User: The target is coiled-coil-helix-coiled-coil-helix domain-containing protein 7 from Polyphaga, possibly just one domain of it.

Target sequence: MKNKDAETLNPCLKEQEQTYKCFHENNFDKDACQLHIENYKTCKAFWNSVRSDRRRKGIYPLLPPVEEREHIKKEYLQAK

Starting nanobody binder, numbered sequentially: EVQLVESGGGLVQAGGSLRLSCVASGIKGLPPQMAWYRQPPGNERDWVATILRLMIIDADSVKGRFTVSRDNAKNTLYLQMNSLEPEDTATYYCWDKDSKIWGQGTLVTVSS

This is the structural model for those sequences.
């Protein structure tokens, strides 16, 4: 991956790229790509909530390192 | 009201594959956050995987063997199960986080 620094700063880089790919394949039709658009928005909201929770708990860095993100997703998203 | 119906379960030899389906009705579109659980005979219900929109997390016990996907046009959530082992024998349930509704389950039996 050439954009490791971008992935570090943007935990939703993959979701953003998936949205752009959909637009390119569908002549920028928003309706055809609504699922990807919502996924990207949801991803951003998720990681913002994680950052807020970590700030409240005094855990730094607020945005977890790339290698910890899968574990953090499981902690926050595991259904109960 | 939301209803979830699983299908695709059955008897399969170890090493085999099955694809489970969970069809959602009573709601516009497929719910954003859903999960698969399983209940082995005589045991508690265990978490298998969760999907939020297109973001997926799964249990270590199934990682690399099970794949979750969604088809919003068909209001269907899928669980593709590969490299099945006897310990995967269970009743499999889909679950919707927002409504808290469970499906009725589909039995998967993996024989050696």
């Amino acid at each position: 991956m050439k954009n490791k620094d971008a992935e570090t700063l943007n935990p939703c880089l993959k979701e953003q790229e998936q949205t752009y790919k959909c637009f390119h394949e569908n002549n920028f039709d928003k309706d055809a790509c609504q699922l990807h658009i919502e996924n990207y928005k949801t991803c951003k909201a998720f990681w913002n909530s994680v950052r807020s929770d970590r700030r409240r708990k005094g855990i730094y860095p607020l945005l977890p390192p790339v290698e910890e993100r899968e574990h953090i997703k499981k902690e926050y998203l595991q259904a109960k | 009201e939301v209803q979830l119906v699983e299908s695709g379960g059955g008897l399969v030899q170890a090493g085999g594959s099955l694809r489970l389906s969970c069809v959602a009705s009573g709601i516009k579109g497929l719910p954003p956050q859903m999960a698969w659980y399983r209940q082995p005979p005589g045991n508690e219900r265990d978490w298998v995987a969760t999907i939020l929109r297109l973001m997926i997390i799964d249990a270590d016990s199934v990682k690399g063997r099970f794949t979750v996907s969604r088809d919003n046009a068909k209001n269907t959530l899928y669980l593709q199960m590969n490299s099945l082992e006897p310990e995967d024998t269970a009743t499999y349930y889909c679950w919707d986080k927002d409504s808290k509704i469970w499906g009725q389950g589909t039995l998967v039996t993996v024989s050696s």

All structures and binding outcomes here are computed, not measured.

Is the binder's R53G mutant a stronger binder?

Model: No, it is predicted to be weaker. R53, in CDR2, lies against the target's E38, N39 and T42, whereas glycine only grazes the last two. Despite gains elsewhere, the binder's neighbouring L54 and M55 also lose contacts, suggesting that a side chain here helps seat the loop.

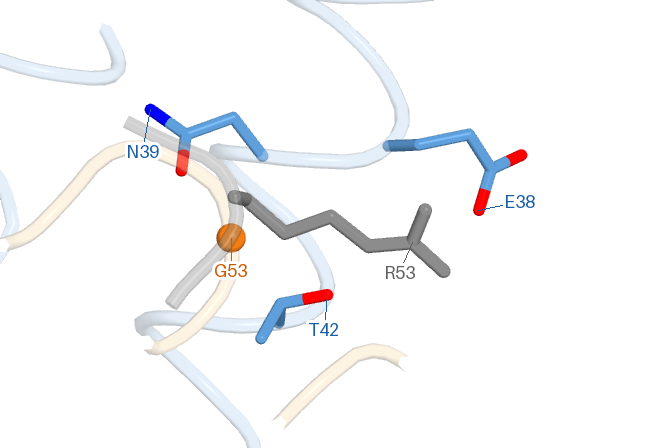
R53G near the target's E38, N39 and T42, with the old side chain gray, the new one orange and target residues blue. These views use one predicted model apiece and draw its polar contacts as dashes; the text counts only contacts that most of the models share.

User: Is binding lost with L54F?

Model: Yes, predicted binding declines sharply. The binder's L54 nestles against the target's L35, H36 and N39, and its backbone hydrogen-bonds to N39. The mutant cannot be placed reliably, so its contacts are unknown, but the ring may suit this site poorly.

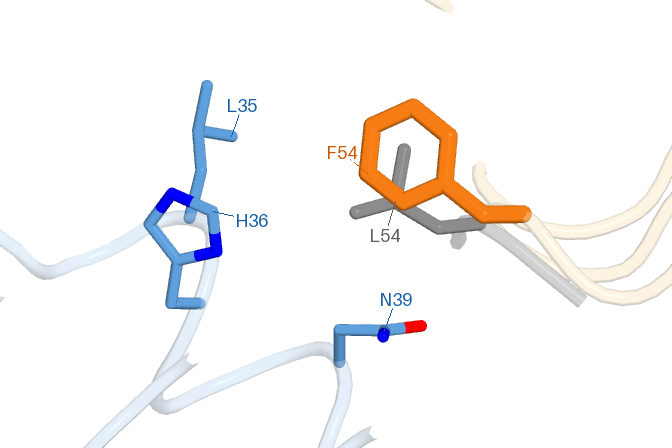
L54F with the target's L35, H36 and N39.

User: Is A35G, in the binder's CDR1, likely to gain or lose affinity?

Model: It is predicted to lose affinity. Neither residue touches the target consistently, although the binder's R53 loses contact with the target's E38. Glycine's flexibility might unsettle the binder, but the contacts offer no clear explanation.

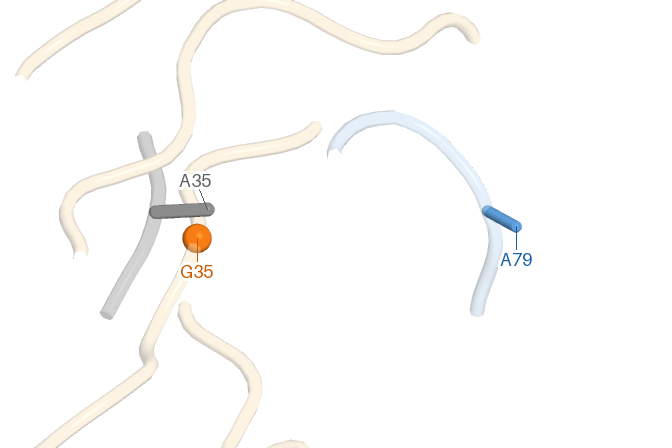
A35G with the target's A79.

User: Would I57V outcompete the parent sequence?

Model: Yes, by a wide predicted margin, and it becomes the parent sequence. Both side chains at this CDR2 position rest on the target's K73, K74 and L77. The binder's T50 now touches L77 and hydrogen-bonds to its backbone, and the binder's K97 bonds to the backbone of the target's A79, though R53 loses its packing against the target's E38. Being one carbon smaller, valine may let the surfaces settle closer.

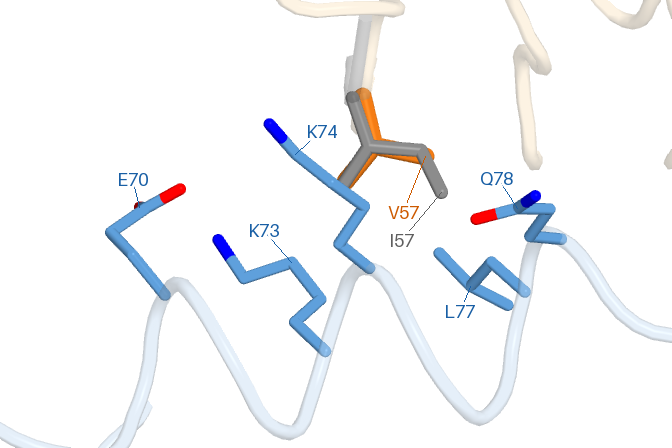
I57V with the target's E70, K73, K74, L77 and Q78.

User: How would binding shift if this new parent took on L54P?

Model: It is expected to weaken greatly. Proline touches the target's E15 and N39, giving up leucine's contacts with L35 and H36 and the backbone hydrogen bond to N39. Proline has no amide hydrogen to donate and restricts the backbone, which may explain why its neighbours' contacts rearrange too.

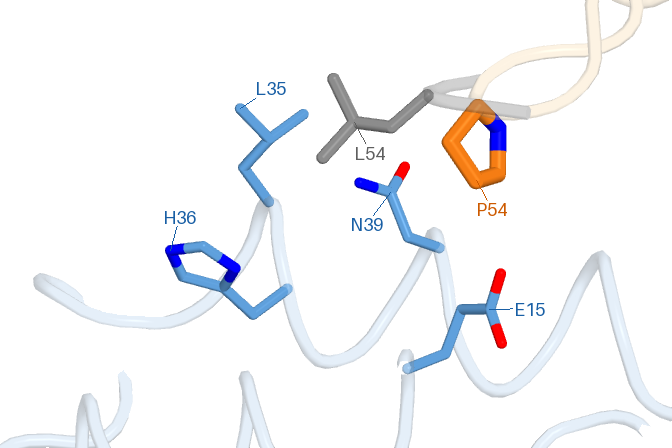
L54P with the target's E15, L35, H36 and N39.

User: Does V57L weaken or strengthen the association?

Model: It weakens it greatly in the prediction. Valine sits against the target's K73, K74 and L77, while the leucine mutant has no dependable placement. Leucine is just as nonpolar, so its longer reach and different branching are plausible causes.

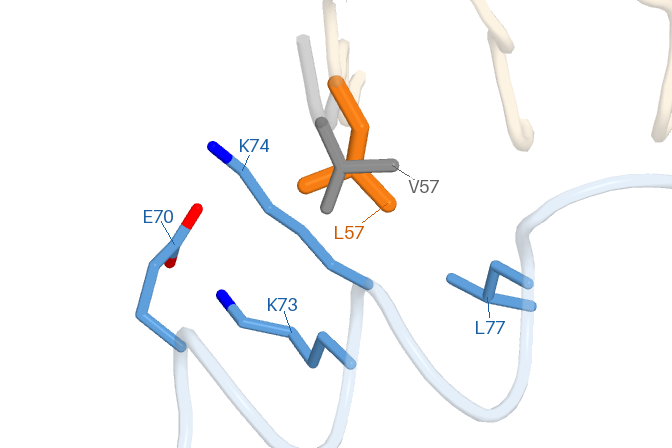
V57L with the target's E70, K73, K74 and L77.

User: Is the T50Q mutant a stronger binder?

Model: No, it is modelled as far weaker. Glutamine keeps this CDR2 position's hydrogen bond to the backbone of the target's L77 but loses threonine's packing against that residue. The binder's Y37, W95 and K97 also lose contacts with the target's A79 and K80, so the longer side chain may displace that tail.

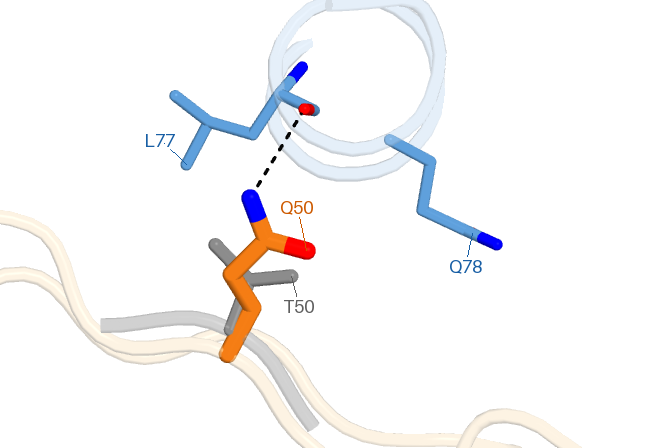
T50Q with the target's L77 and Q78.

User: Is binding lost with M55V?

Model: Yes, computed binding falls steeply. The binder's M55 reaches from CDR2 to the target's T42 and C43, while valine touches K73 instead. A short, branched side chain apparently cannot span the same gap.

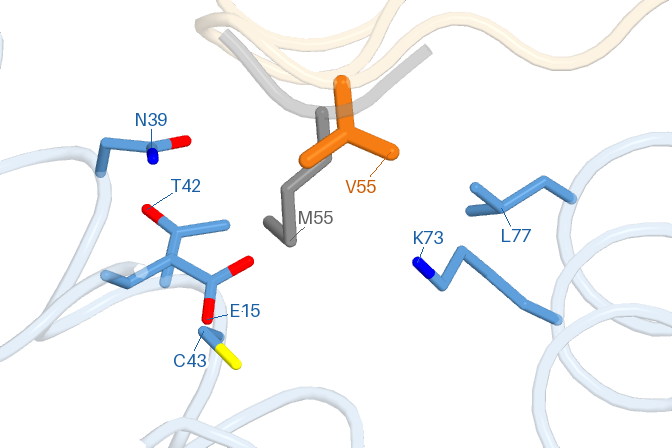
M55V with the target's E15, N39, T42, C43, K73 and L77.

User: Is L52Y likely to gain or lose affinity?

Model: It is predicted to lose a great deal. The binder's L52, also in CDR2, leans on the target's T42. Tyrosine keeps that contact and adds L77, so the contacts alone don't explain the loss. Its rigid ring may fit awkwardly.

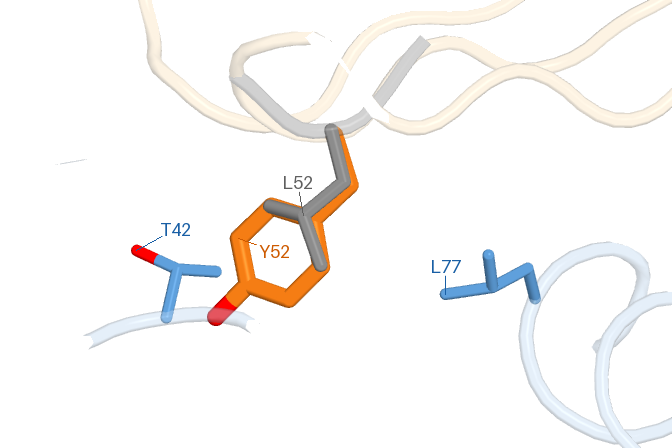
L52Y with the target's T42 and L77.

User: Would L52M outcompete the parent sequence?

Model: No, it is expected to lose badly. Methionine retains the target's T42 and also reaches F46 and L77. Again, touching more residues brings no benefit, which suggests that leucine's compact shape matters more than reach.

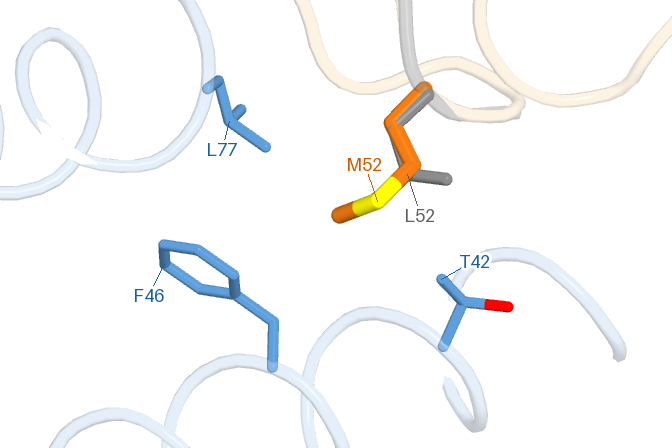
L52M with the target's T42, F46 and L77.

User: How would binding shift with Q33I?

Model: It is predicted to weaken markedly. The binder's Q33, in CDR1, only brushes the target's L77, and the mutant's position on the target is uncertain. So light a contact doesn't explain the loss, though glutamine might help support the nearby binding surface.

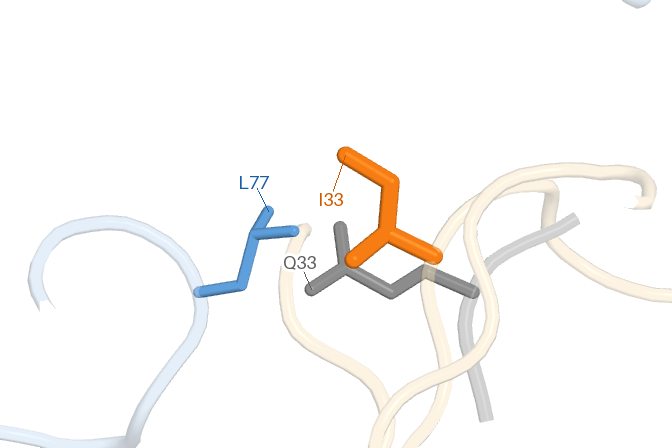
Q33I with the target's L77.

User: Does V57H weaken or strengthen the association?

Model: It weakens the modelled association severely, and no trustworthy arrangement emerges. A polar ring replaces the valine lying against the target's L77, K73 and K74. Since isoleucine and leucine also trail valine, this spot seems to have little spare room.

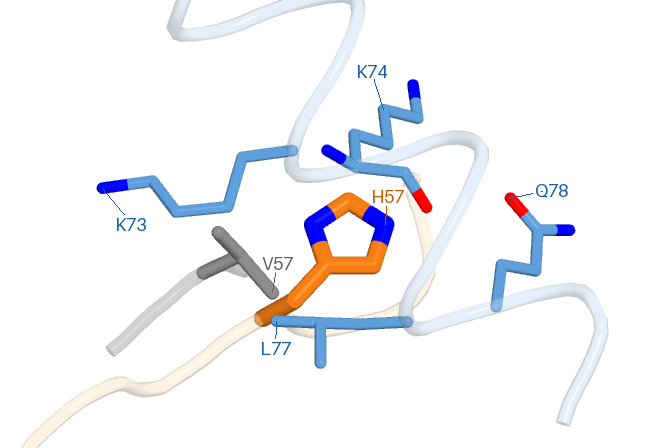
V57H with the target's K73, K74, L77 and Q78.

User: Is the M55G mutant a stronger binder?

Model: No, it is predicted to be much weaker, with no reliable docking. Glycine removes the side chain that reaches the target's T42 and C43, and may loosen the loop. As with valine, methionine's length appears to be missed.

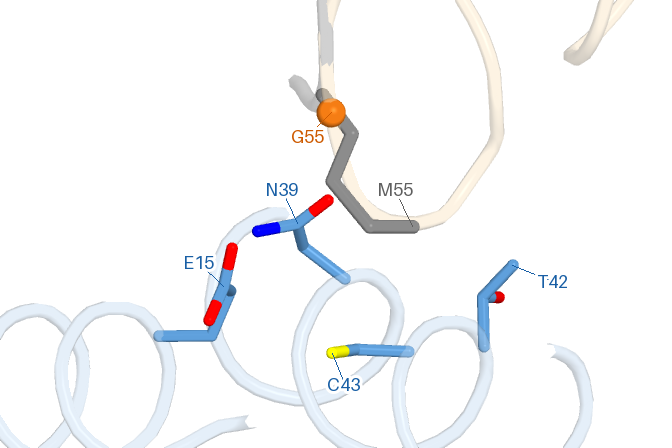
M55G laid onto the parent sequence's pose, with the target's E15, N39, T42 and C43.

User: Is binding lost with L54F now that the parent sequence carries I57V?

Model: Yes, predicted binding again drops sharply. Phenylalanine keeps the target's L35 and N39, including the backbone hydrogen bond, but loses H36. The binder's L52 gains the target's F46, while M55 loses T42 and K97 loses its bond to A79. The ring may nudge the binder out of position.

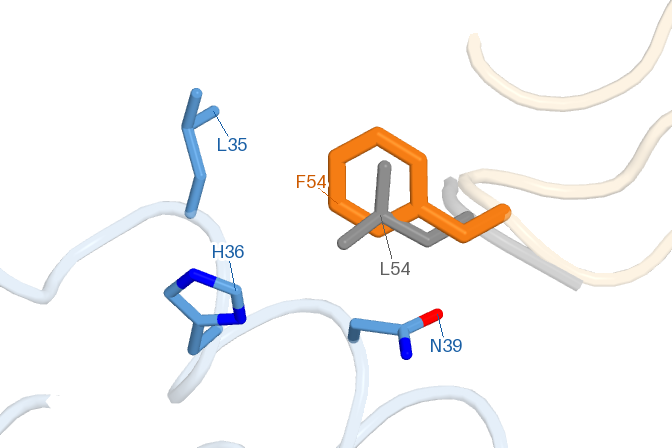
L54F with the target's L35, H36 and N39.

User: Is R53I likely to gain or lose affinity?

Model: It is predicted to gain affinity, and this mutant becomes the parent sequence. In the I57V parent, arginine forms a salt bridge with the target's E38 and touches N39 and T42. Isoleucine gives up the bridge but fits against all three, and the binder's framework R70 gains contact with the target's L35. Given glycine's result, covering this patch seems to matter more than charge.

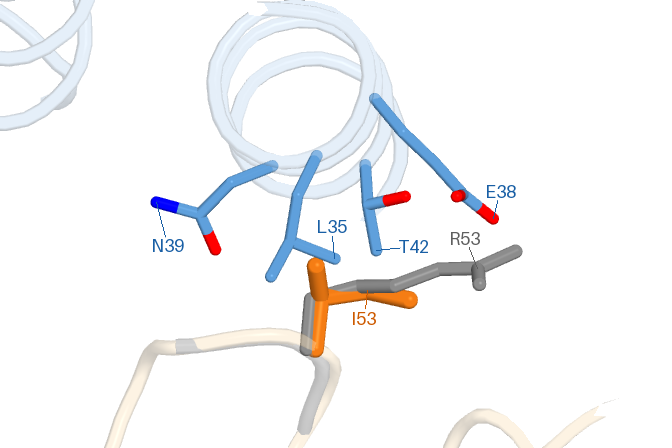
R53I with the target's L35, E38, N39 and T42.

User: Would M55G outcompete this parent sequence?

Model: No, it is expected to fall far behind. Methionine here touches the target's E15, T42 and C43, and without it the complex again cannot be modelled with confidence. Isoleucine next door does not appear to compensate.

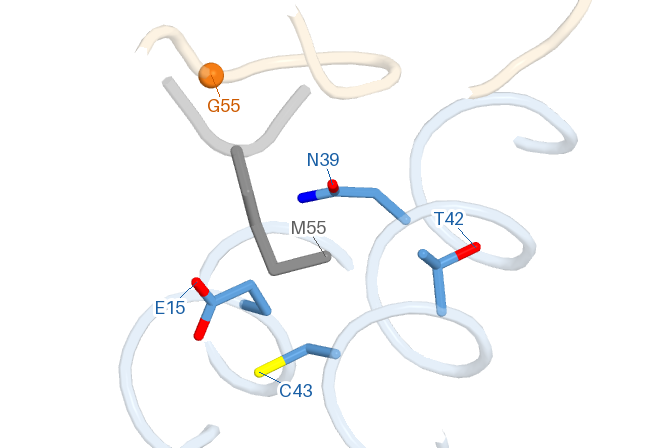
M55G with the target's E15, N39, T42 and C43.

User: Which design comes out best overall?

Model: The I57V+R53I mutant, which has a confidently modelled interface and is predicted to bind far better than the start.

Its sequence: EVQLVESGGGLVQAGGSLRLSCVASGIKGLPPQMAWYRQPPGNERDWVATILILMIVDADSVKGRFTVSRDNAKNTLYLQMNSLEPEDTATYYCWDKDSKIWGQGTLVTVSS

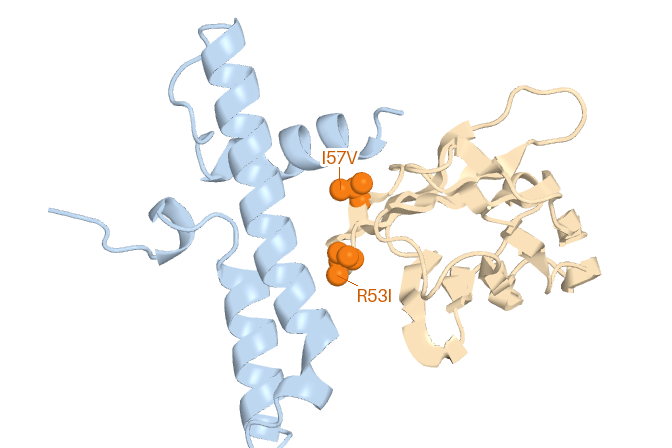
The final complex, with the target pale blue, the binder pale orange and the side chains that differ from the start as orange spheres.

User: What does this target want from a binder?

Model: The predictions favor a CDR2 of closely fitted, mostly nonpolar side chains. Against the target's helical stretch from L35 to C43, they favor leucine at binder position 52, isoleucine at 53, leucine at 54 with its backbone bond to N39, and a long methionine at 55 that also reaches E15. Against the target's K73, K74 and L77, they favor a small valine at 57, with a compact threonine at 50 meeting L77.

Around this core, the binder's D58 and D60 make polar contacts with the target's K74, W47 meets K74 and Q78, and Y37, W95, K97 and W102 hold the target's tail at A79 and K80, though none of these is tested by replacement.

The predictions disfavor glycine at binder positions 35, 53 and 55, valine at 55, proline or phenylalanine at 54, isoleucine at 33, and larger side chains at 50, 52 and 57. Overall, they favor matching the target's shape over adding bulk or contacts.